# Fitting a minibinder to an exposed strand of flightless-1

An exposed β-strand poses a chemical problem for a binder. Its backbone amides and carbonyls already have partners in water, so replacing those partners may gain little unless the surrounding side chains also fit. On this target, the protein flightless-1 homolog, a short strand lay among loops that mixed greasy side chains with charged ones.

Target sequence: MAATGVLPFIRGVDLSGNDFKGGYFPEHVKSMSSLRWLKLNRTGLCYLPEEVAALQKLEHLSVSHNSLTTLHGELSSLPNLRAVVARANNLKNSGVPDDIFQLDDLSVLDLSFNQLTEIPRDLGELQNIAGLNLSHN

Starting minibinder, 75 residues: MKEKYKVLGLDVEDGKLKVELETEDGDKVIVDIHEVEKDGSFEAKVKSKEPLPLEKIANEDYYEFLRSLVKEKLQ

Predicted starting complex, target first:
Amino acid sequence: MAATGVLPFIRGVDLSGNDFKGGYFPEHVKSMSSLRWLKLNRTGLCYLPEEVAALQKLEHLSVSHNSLTTLHGELSSLPNLRAVVARANNLKNSGVPDDIFQLDDLSVLDLSFNQLTEIPRDLGELQNIAGLNLSHN
Amino acid sequence: MKEKYKVLGLDVEDGKLKVELETEDGDKVIVDIHEVEKDGSFEAKVKSKEPLPLEKIANEDYYEFLRSLVKEKLQ
Repeated sequence: MAATGVLPFIRGVDLSGNDFKGGYFPEHVKSMSSLRWLKLNRTGLCYLPEEVAALQKLEHLSVSHNSLTTLHGELSSLPNLRAVVARANNLKNSGVPDDIFQLDDLSVLDLSFNQLTEIPRDLGELQNIAGLNLSHN
Repeated sequence: MKEKYKVLGLDVEDGKLKVELETEDGDKVIVDIHEVEKDGSFEAKVKSKEPLPLEKIANEDYYEFLRSLVKEKLQ
């Protein structure tokens, strides 16, 4: 059962600029299951926890200017995900999991200002990509 | 008594709500509530003045309180 009242009405939240250093994501974020967008820019994150997969309506995820070394977080389980913006992190080639390229509806992927040294080989699997940014890697 | 959140400031402008809250631990948080729909749904930007655990600004009681303010002030 969905939580009553509070959580069905939050369609988007910007938590950017808050200091969550240490990279630990509290489980409470999963109770905002109606979010269509979530911004966690500049929050000190070091990883995407599995709890992100509970946000089944999520269309946009922005995690720019953090310390992410990987985008593991079961993102392929998010059926409506259309944009992933992870600019200015510490992503290396191994930190971009193959499952992100299984998101057929993904239209925006920004991995600029990271540490990628080659184009991900599965990039061609993205059938609907309209905004791809791999600059400054 | 109201023990969870204290409203330190509140501004209503153009269908938007800007609130400064104090938690029972003394943490001060600024919330910008916008894109409020007739069904009471909204989008929000949340910023704490001091570093604090995410659970204090991403929990059910907090958002239920915000919903009640939206209903009172904008509907």

Computation, not experiment, supplied every structure and every judgment of whether a change raised, lowered or preserved binding.

In the starting model, binder residues 42 to 46 paired backbone to backbone with the target between Phe9 and Asp14. A following loop reached the target's Phe20, and a helix lay against its Leu7, Phe9, Ile10 and Met32. Each candidate was made from the best design so far, the parent, and compared with it. Substitutions always refer to the binder.

## The hydrophobic patch and the helix

The first candidate changed phenylalanine 42 to aspartate. Phe42 had packed against the target's Phe9 and Ile10 while its backbone hydrogen-bonded to Phe9 and Arg11. Predicted affinity was far lower, and the starting design remained the parent. The complex could no longer be modelled reliably. A carboxylate is costly to bury against hydrocarbon, and the missing ring probably left the neighboring backbone bonds unsupported.

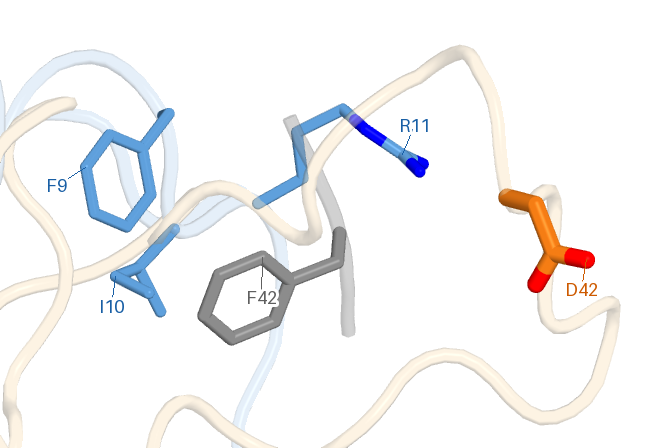
Phenylalanine 42 to aspartate, overlaid on the parent's pose near target Phe9, Ile10 and Arg11, with the old side chain gray, the new one orange and target residues blue. Throughout, dashed lines are the polar contacts of just the one model drawn; the text follows the consensus of the predictions, so the two can differ.

Next came glutamate 64 to lysine, at a helix position with no steady target contact. This substitution was expected to enhance affinity, and the candidate became the parent. Lys64 only grazed the target's Phe9, while the binder's Glu37 now packed against target Arg11. So light a touch hardly explained the gain, though reversing a charge may have suited this acid-rich binder.

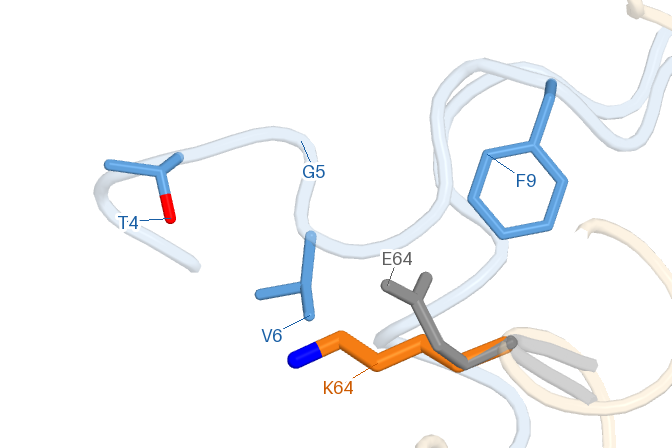
Glutamate 64 to lysine, with target Thr4, Gly5, Val6 and Phe9.

Four substitutions then arrived together: glutamate 50 to aspartate, alanine 58 to asparagine, glutamate 60 to asparagine and tyrosine 62 to phenylalanine. Glu50 and Tyr62 had no steady contacts, Ala58 brushed the target's His28, Ser31 and Met32, and Glu60 packed on its Leu7. Predicted affinity rose, and all four were carried forward.

Asn58 packed on target Leu15, and Asn60 kept Leu7 while adding a hydrogen bond to His28. Positions 50 and 62 stayed clear of the target. The binder's loop also resettled, with Leu54 gaining a backbone bond to target Asp19 but losing Pro26. Neutral amides may have suited this partly greasy rim, although no single substitution could be credited.

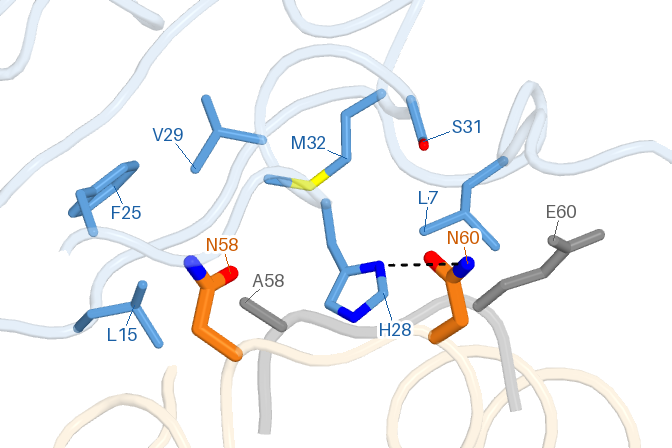
Glutamate 60 to asparagine and alanine 58 to asparagine, with target residues including Leu7, Leu15, His28 and Met32.

Another candidate changed arginine 67 to proline, further along the helix, where the arginine had rested on target Phe9. The result was lower predicted affinity, so the parent stood. Proline still touched Phe9, but the binder's Ser48 lost its hydrogen bond to Asn18, and Leu54 lost its contacts with Leu15 and Asp19. Lacking an amide hydrogen, proline may have disturbed the helix and the loop leading into it.

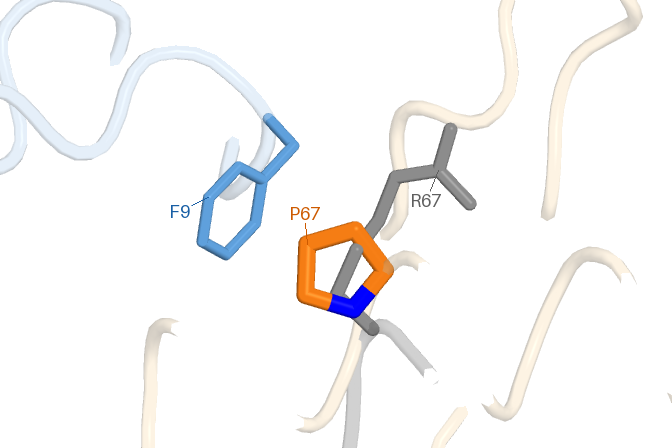
Arginine 67 to proline, beside target Phe9.

Tyrosine 63 to phenylalanine removed the hydroxyl from a ring that lay among the target's Leu7, Phe9, Ile10, Val13 and Met32. Predicted affinity was essentially unchanged, and the tyrosine stayed. Phenylalanine reached the same residues, with some exchange of contacts in the nearby loop. The ring, rather than its hydroxyl, appeared to be what this hydrophobic patch used.

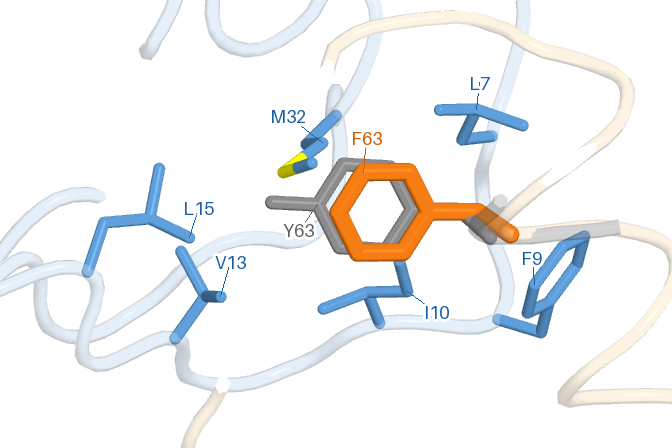
Tyrosine 63 to phenylalanine, among target Leu7, Phe9, Ile10, Val13, Leu15 and Met32.

## The paired strand and Arg11

One candidate combined glutamate 43 to aspartate, lysine 45 to arginine, asparagine 60 to glutamine and arginine 67 to aspartate. Glu43 had formed a salt bridge with target Arg11 and a hydrogen bond with Trp37. Lys45 had packed on Asp14, Asn60 on Leu7 and His28, and Arg67 on Phe9. The set was expected to reduce affinity and was dropped.

Asp43 kept both polar interactions, and Arg45 added a salt bridge to target Asp14. Gln60 traded His28 for the backbone of Gly5, while Asp67 put a carboxylate against Phe9. Either of those last two could have been costly, but the effects could not be separated.

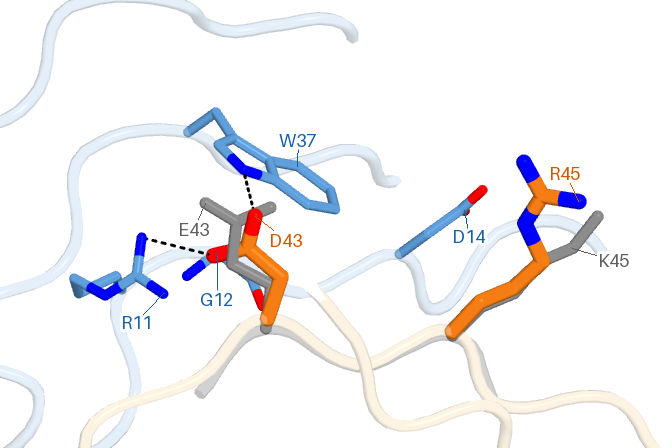
Glutamate 43 to aspartate and lysine 45 to arginine, with target Arg11, Gly12, Asp14 and Trp37.

Glutamate 37 to histidine replaced a loop residue that by now formed its own salt bridge with target Arg11. Predicted affinity fell, and Glu37 was retained. Histidine packed on the arginine without the bridge, and the binder also lost Glu43's bridge and Glu35's backbone bond to it. Glu37 may have held that flexible side chain where the other partners could reach it.

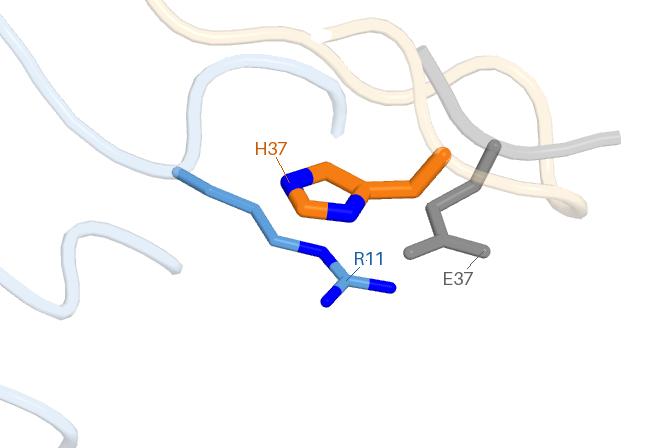
Glutamate 37 to histidine, beside target Arg11.

Alanine 44 to asparagine fell within the paired strand, where the alanine's backbone bonded to the target's Gly12 and Asp14. This candidate was expected to reduce affinity sharply and was discarded. No dependable binding arrangement emerged. Side chains alternate faces along a strand, so position 44 pointed the same way as Phe42, toward hydrophobic surface where an amide would probably lack partners.

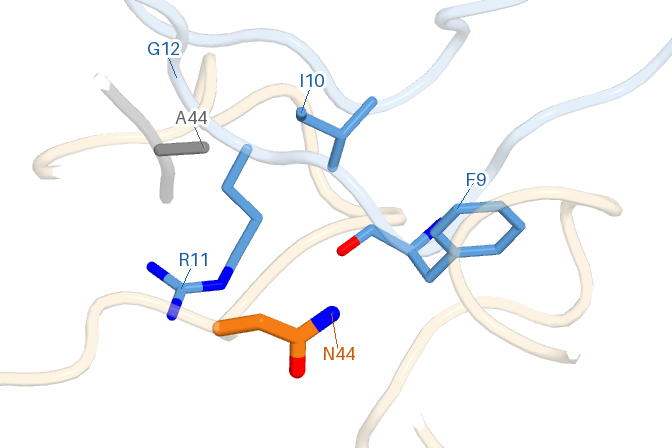
Alanine 44 to asparagine, overlaid on the parent's pose near target Phe9, Ile10, Arg11 and Gly12.

## The N-terminus

Glutamate 3 to tyrosine altered a residue that had no steady contact with the target. Predicted affinity was higher, and this candidate became the parent. Tyr3 made no steady contact either, so the interface offered no explanation. An effect on the binder's own fold or net charge was possible.

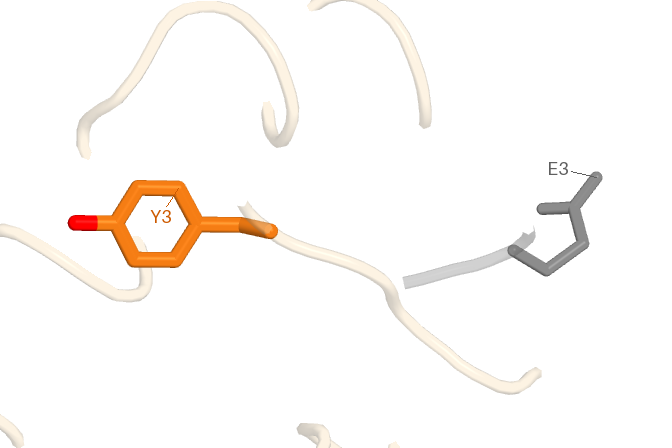
Glutamate 3 to tyrosine, with the old binder overlaid on the new pose and no target residue near enough to draw.

## The strand and its flanking loops

Alanine 44 to tyrosine returned to the residue whose backbone paired with target Gly12 and Asp14. Affinity was predicted to be lower, and alanine stayed. Tyrosine preserved those bonds and packed on Ile10 and Val13, but the binder's Phe42 and Tyr63 lost Phe9, and Asn60 lost Leu7. The ring seemed chemically acceptable here, yet it apparently made room by displacing its neighbors.

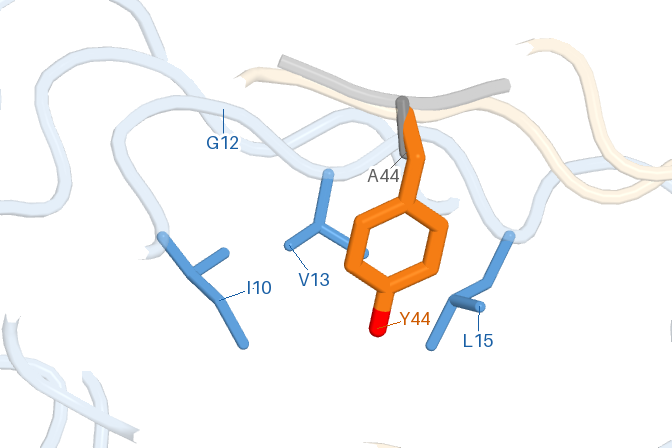
Alanine 44 to tyrosine, with target Ile10, Gly12, Val13 and Leu15.

Valine 36 to threonine exchanged a methyl for a hydroxyl on a residue that only skimmed target Arg11. Predicted affinity dropped steeply, leaving the parent in place. The binder shifted on the target, and Thr36 brushed Trp37 instead. Its Glu35 and Glu37 lost their bonds to Arg11, and Glu43 came close to the like-charged target Asp14. The valine's slight contact could not account for this, and a change in the loop's conformation was one possibility.

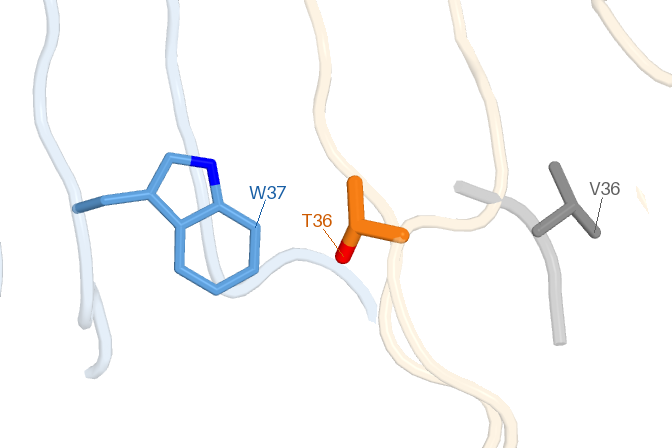
Valine 36 to threonine near target Trp37, with the old binder overlaid on the new pose.

The following candidate carried glutamate 35 to aspartate, phenylalanine 42 to alanine, lysine 45 to arginine and proline 51 to valine. Glu35 had bonded to target Arg11 through its backbone, Phe42 had covered Phe9 and Ile10, Lys45 had packed on Asp14, and Pro51 had grazed Asp19. Together the substitutions were expected to reduce affinity greatly, and none was kept.

The binder moved, although positions 35 and 42 kept their backbone bonds and Arg45 again bridged to Asp14. Ala42 no longer packed on Phe9 or Ile10, and Val51 had no steady contact. Given the earlier result with aspartate, the missing ring was a plausible cause, though it was not isolated here.

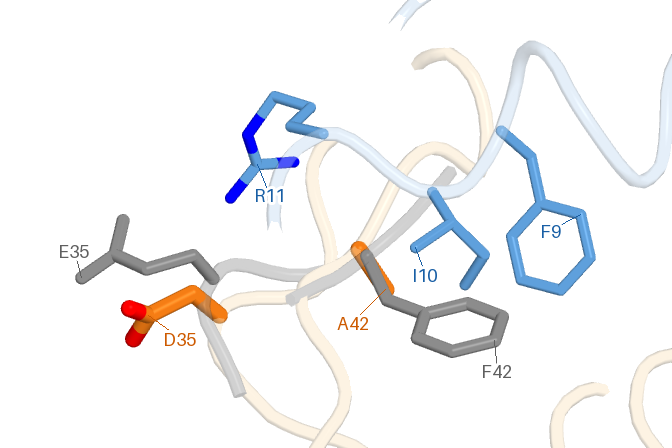
Phenylalanine 42 to alanine and glutamate 35 to aspartate, with target Phe9, Ile10 and Arg11.

Glutamate 35 to arginine reversed the charge of the residue whose backbone bonded to target Arg11. Predicted affinity held about level, and the parent was kept. Arg35 made the same bond, which suggested that the main chain mattered more here than the side chain.

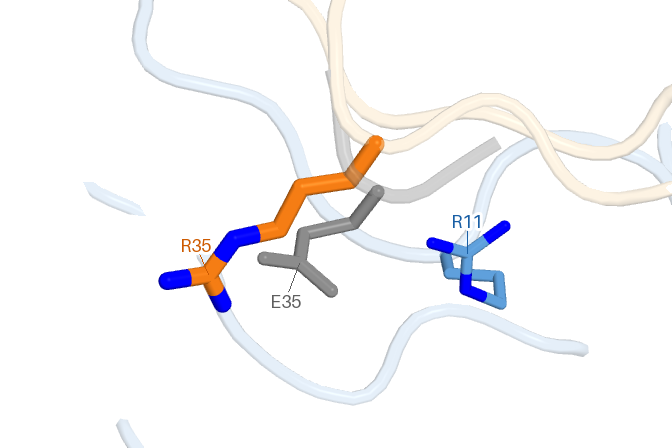
Glutamate 35 to arginine, beside target Arg11.

With alanine 44 to arginine, a long cation entered the stretch paired with target Gly12 and Asp14. Predicted affinity was much lower, and the substitution was rejected. As with asparagine, the binder found no convincing placement. Taken together, the three replacements suggested a snug, nonpolar space that admitted an aromatic ring at a cost and tolerated strongly polar groups far less.

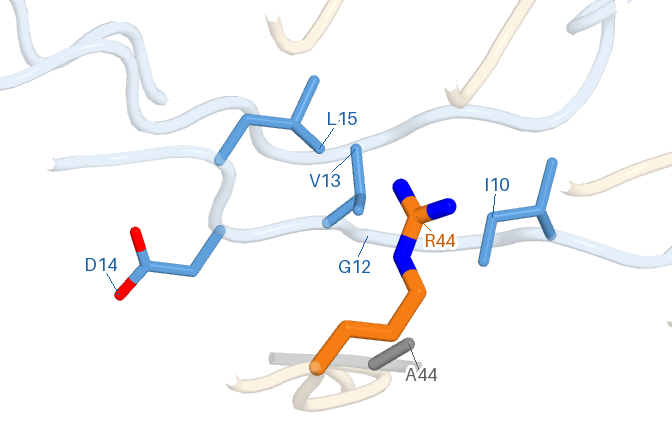
Alanine 44 to arginine, overlaid on the parent's pose near target Ile10, Gly12, Val13, Asp14 and Leu15.

Glutamate 35 to aspartate was then tried alone, again at the backbone contact with target Arg11. It was expected to leave affinity about where it was, and it was not adopted. Asp35 kept the bond and added a salt bridge to Arg11, perhaps of little value with two acids already there. By itself, then, this substitution did not explain the large predicted loss in the combination that had included it.

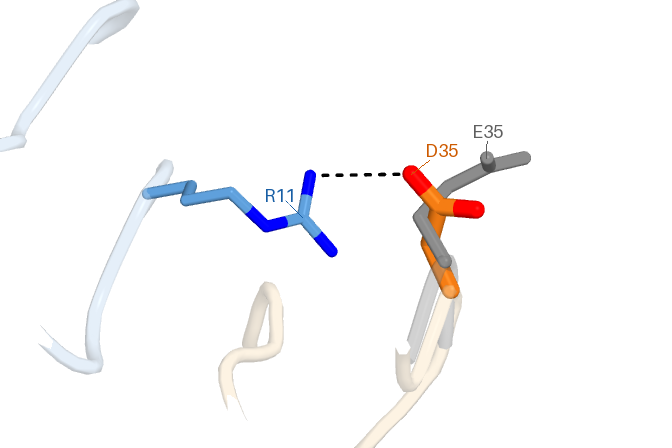
Glutamate 35 to aspartate, beside target Arg11.

Serine 41 to glutamate replaced a small residue that packed on target Phe9 and Arg11 and hydrogen-bonded to the latter. A large fall in predicted affinity followed, and serine remained. Glu41 formed salt bridges with the target's Arg11 and Arg36, but it left Phe9, the binder shifted, and Ser48 lost its bond to target Asn18. Exposed ion pairs probably could not repay the loss of the serine's close fit.

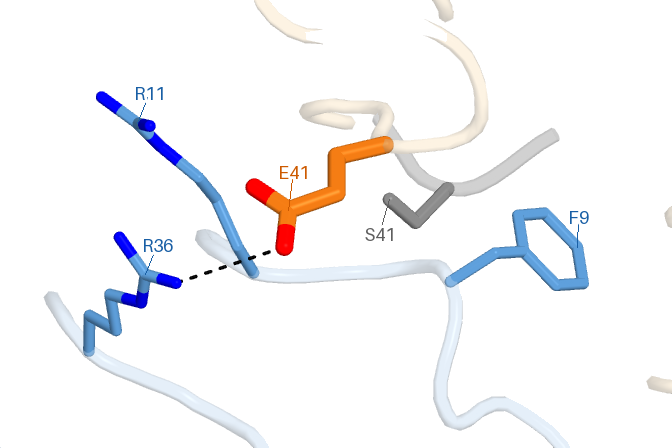
Serine 41 to glutamate, with target Phe9, Arg11 and Arg36.

Valine 36 to tyrosine put a large ring where the valine had lightly touched target Arg11. Predicted affinity scarcely moved, and the parent was unchanged. Tyr36 made no steady target contact, so the valine's touch appeared dispensable. Since tyrosine is both larger and hydroxyl-bearing, neither size nor a hydroxyl alone explained the threonine result.

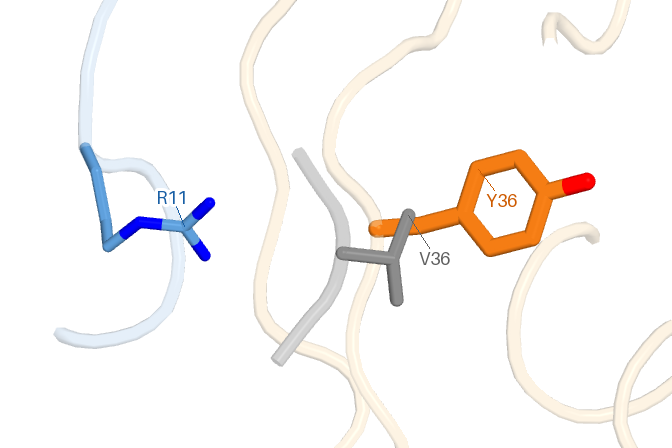
Valine 36 to tyrosine, near target Arg11.

A further candidate joined glutamate 35 to tyrosine, serine 41 to glutamine, leucine 54 to asparagine and asparagine 60 to leucine. Glu35 and Ser41 had bonded to target Arg11, with Ser41 also touching Phe9. Leu54 had packed on Leu15 and Phe20, and Asn60 on Leu7. The combination was expected to reduce affinity severely and was set aside. It yielded no trustworthy model of the complex. Enlarging Ser41 and making Leu54 polar were both reasonable suspects, but neither could be singled out.

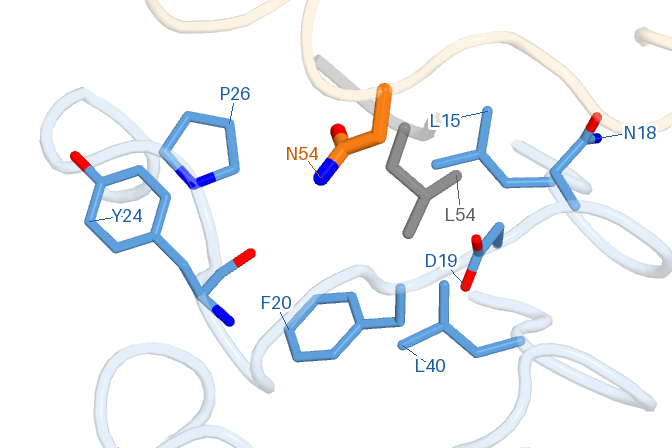
Leucine 54 to asparagine, overlaid on the parent's pose near target residues including Leu15, Asn18, Asp19 and Phe20.

## What the site asks of a binder

The best design was the parent established by glutamate 3 to tyrosine. It also carried Asp50, Asn58, Asn60, Phe62 and Lys64. Its interface was modelled with confidence, and its predicted affinity was far higher than that of the starting design.

Final sequence: MKYKYKVLGLDVEDGKLKVELETEDGDKVIVDIHEVEKDGSFEAKVKSKDPLPLEKINNNDFYKFLRSLVKEKLQ

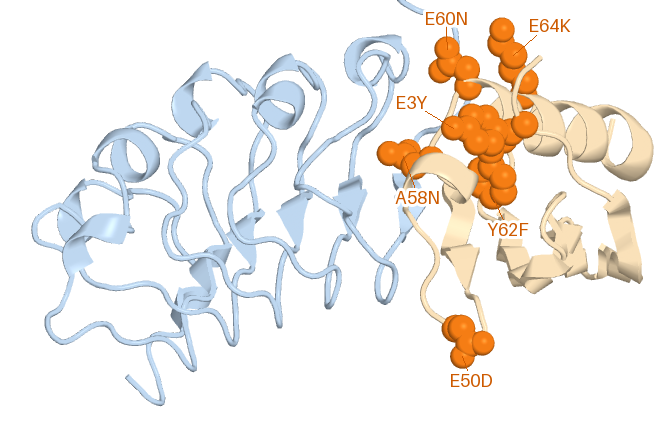
The final complex, with the target pale blue, the binder pale orange and side chains that differ from the start shown as orange spheres.

The predictions favored backbone pairing through binder positions 42, 44 and 46, supported by well-fitted nonpolar side chains. That meant phenylalanine at 42 over target Phe9 and Ile10, alanine at 44, and tyrosine or phenylalanine at 63 against the patch spanning Leu7 and Met32. The binder's Val46 and Leu54 covered the target's Leu15, with Leu54 also reaching Phe20, though neither was tested alone.

Around target Arg11, the models favored glutamate at 37, an acid at 43 and a small serine at 41, while position 35 accepted either charge. At the rim they preferred lysine to glutamate at 64 and, as part of a group, asparagines at 58 and 60. They disfavored charge at 42, polar or bulky groups at 44, threonine at 36 and proline at 67. No candidate whose substituted residue gained a salt bridge improved on its parent, so the predictions favored preserving the fit of the strand and its hydrophobic neighbors over adding ion pairs.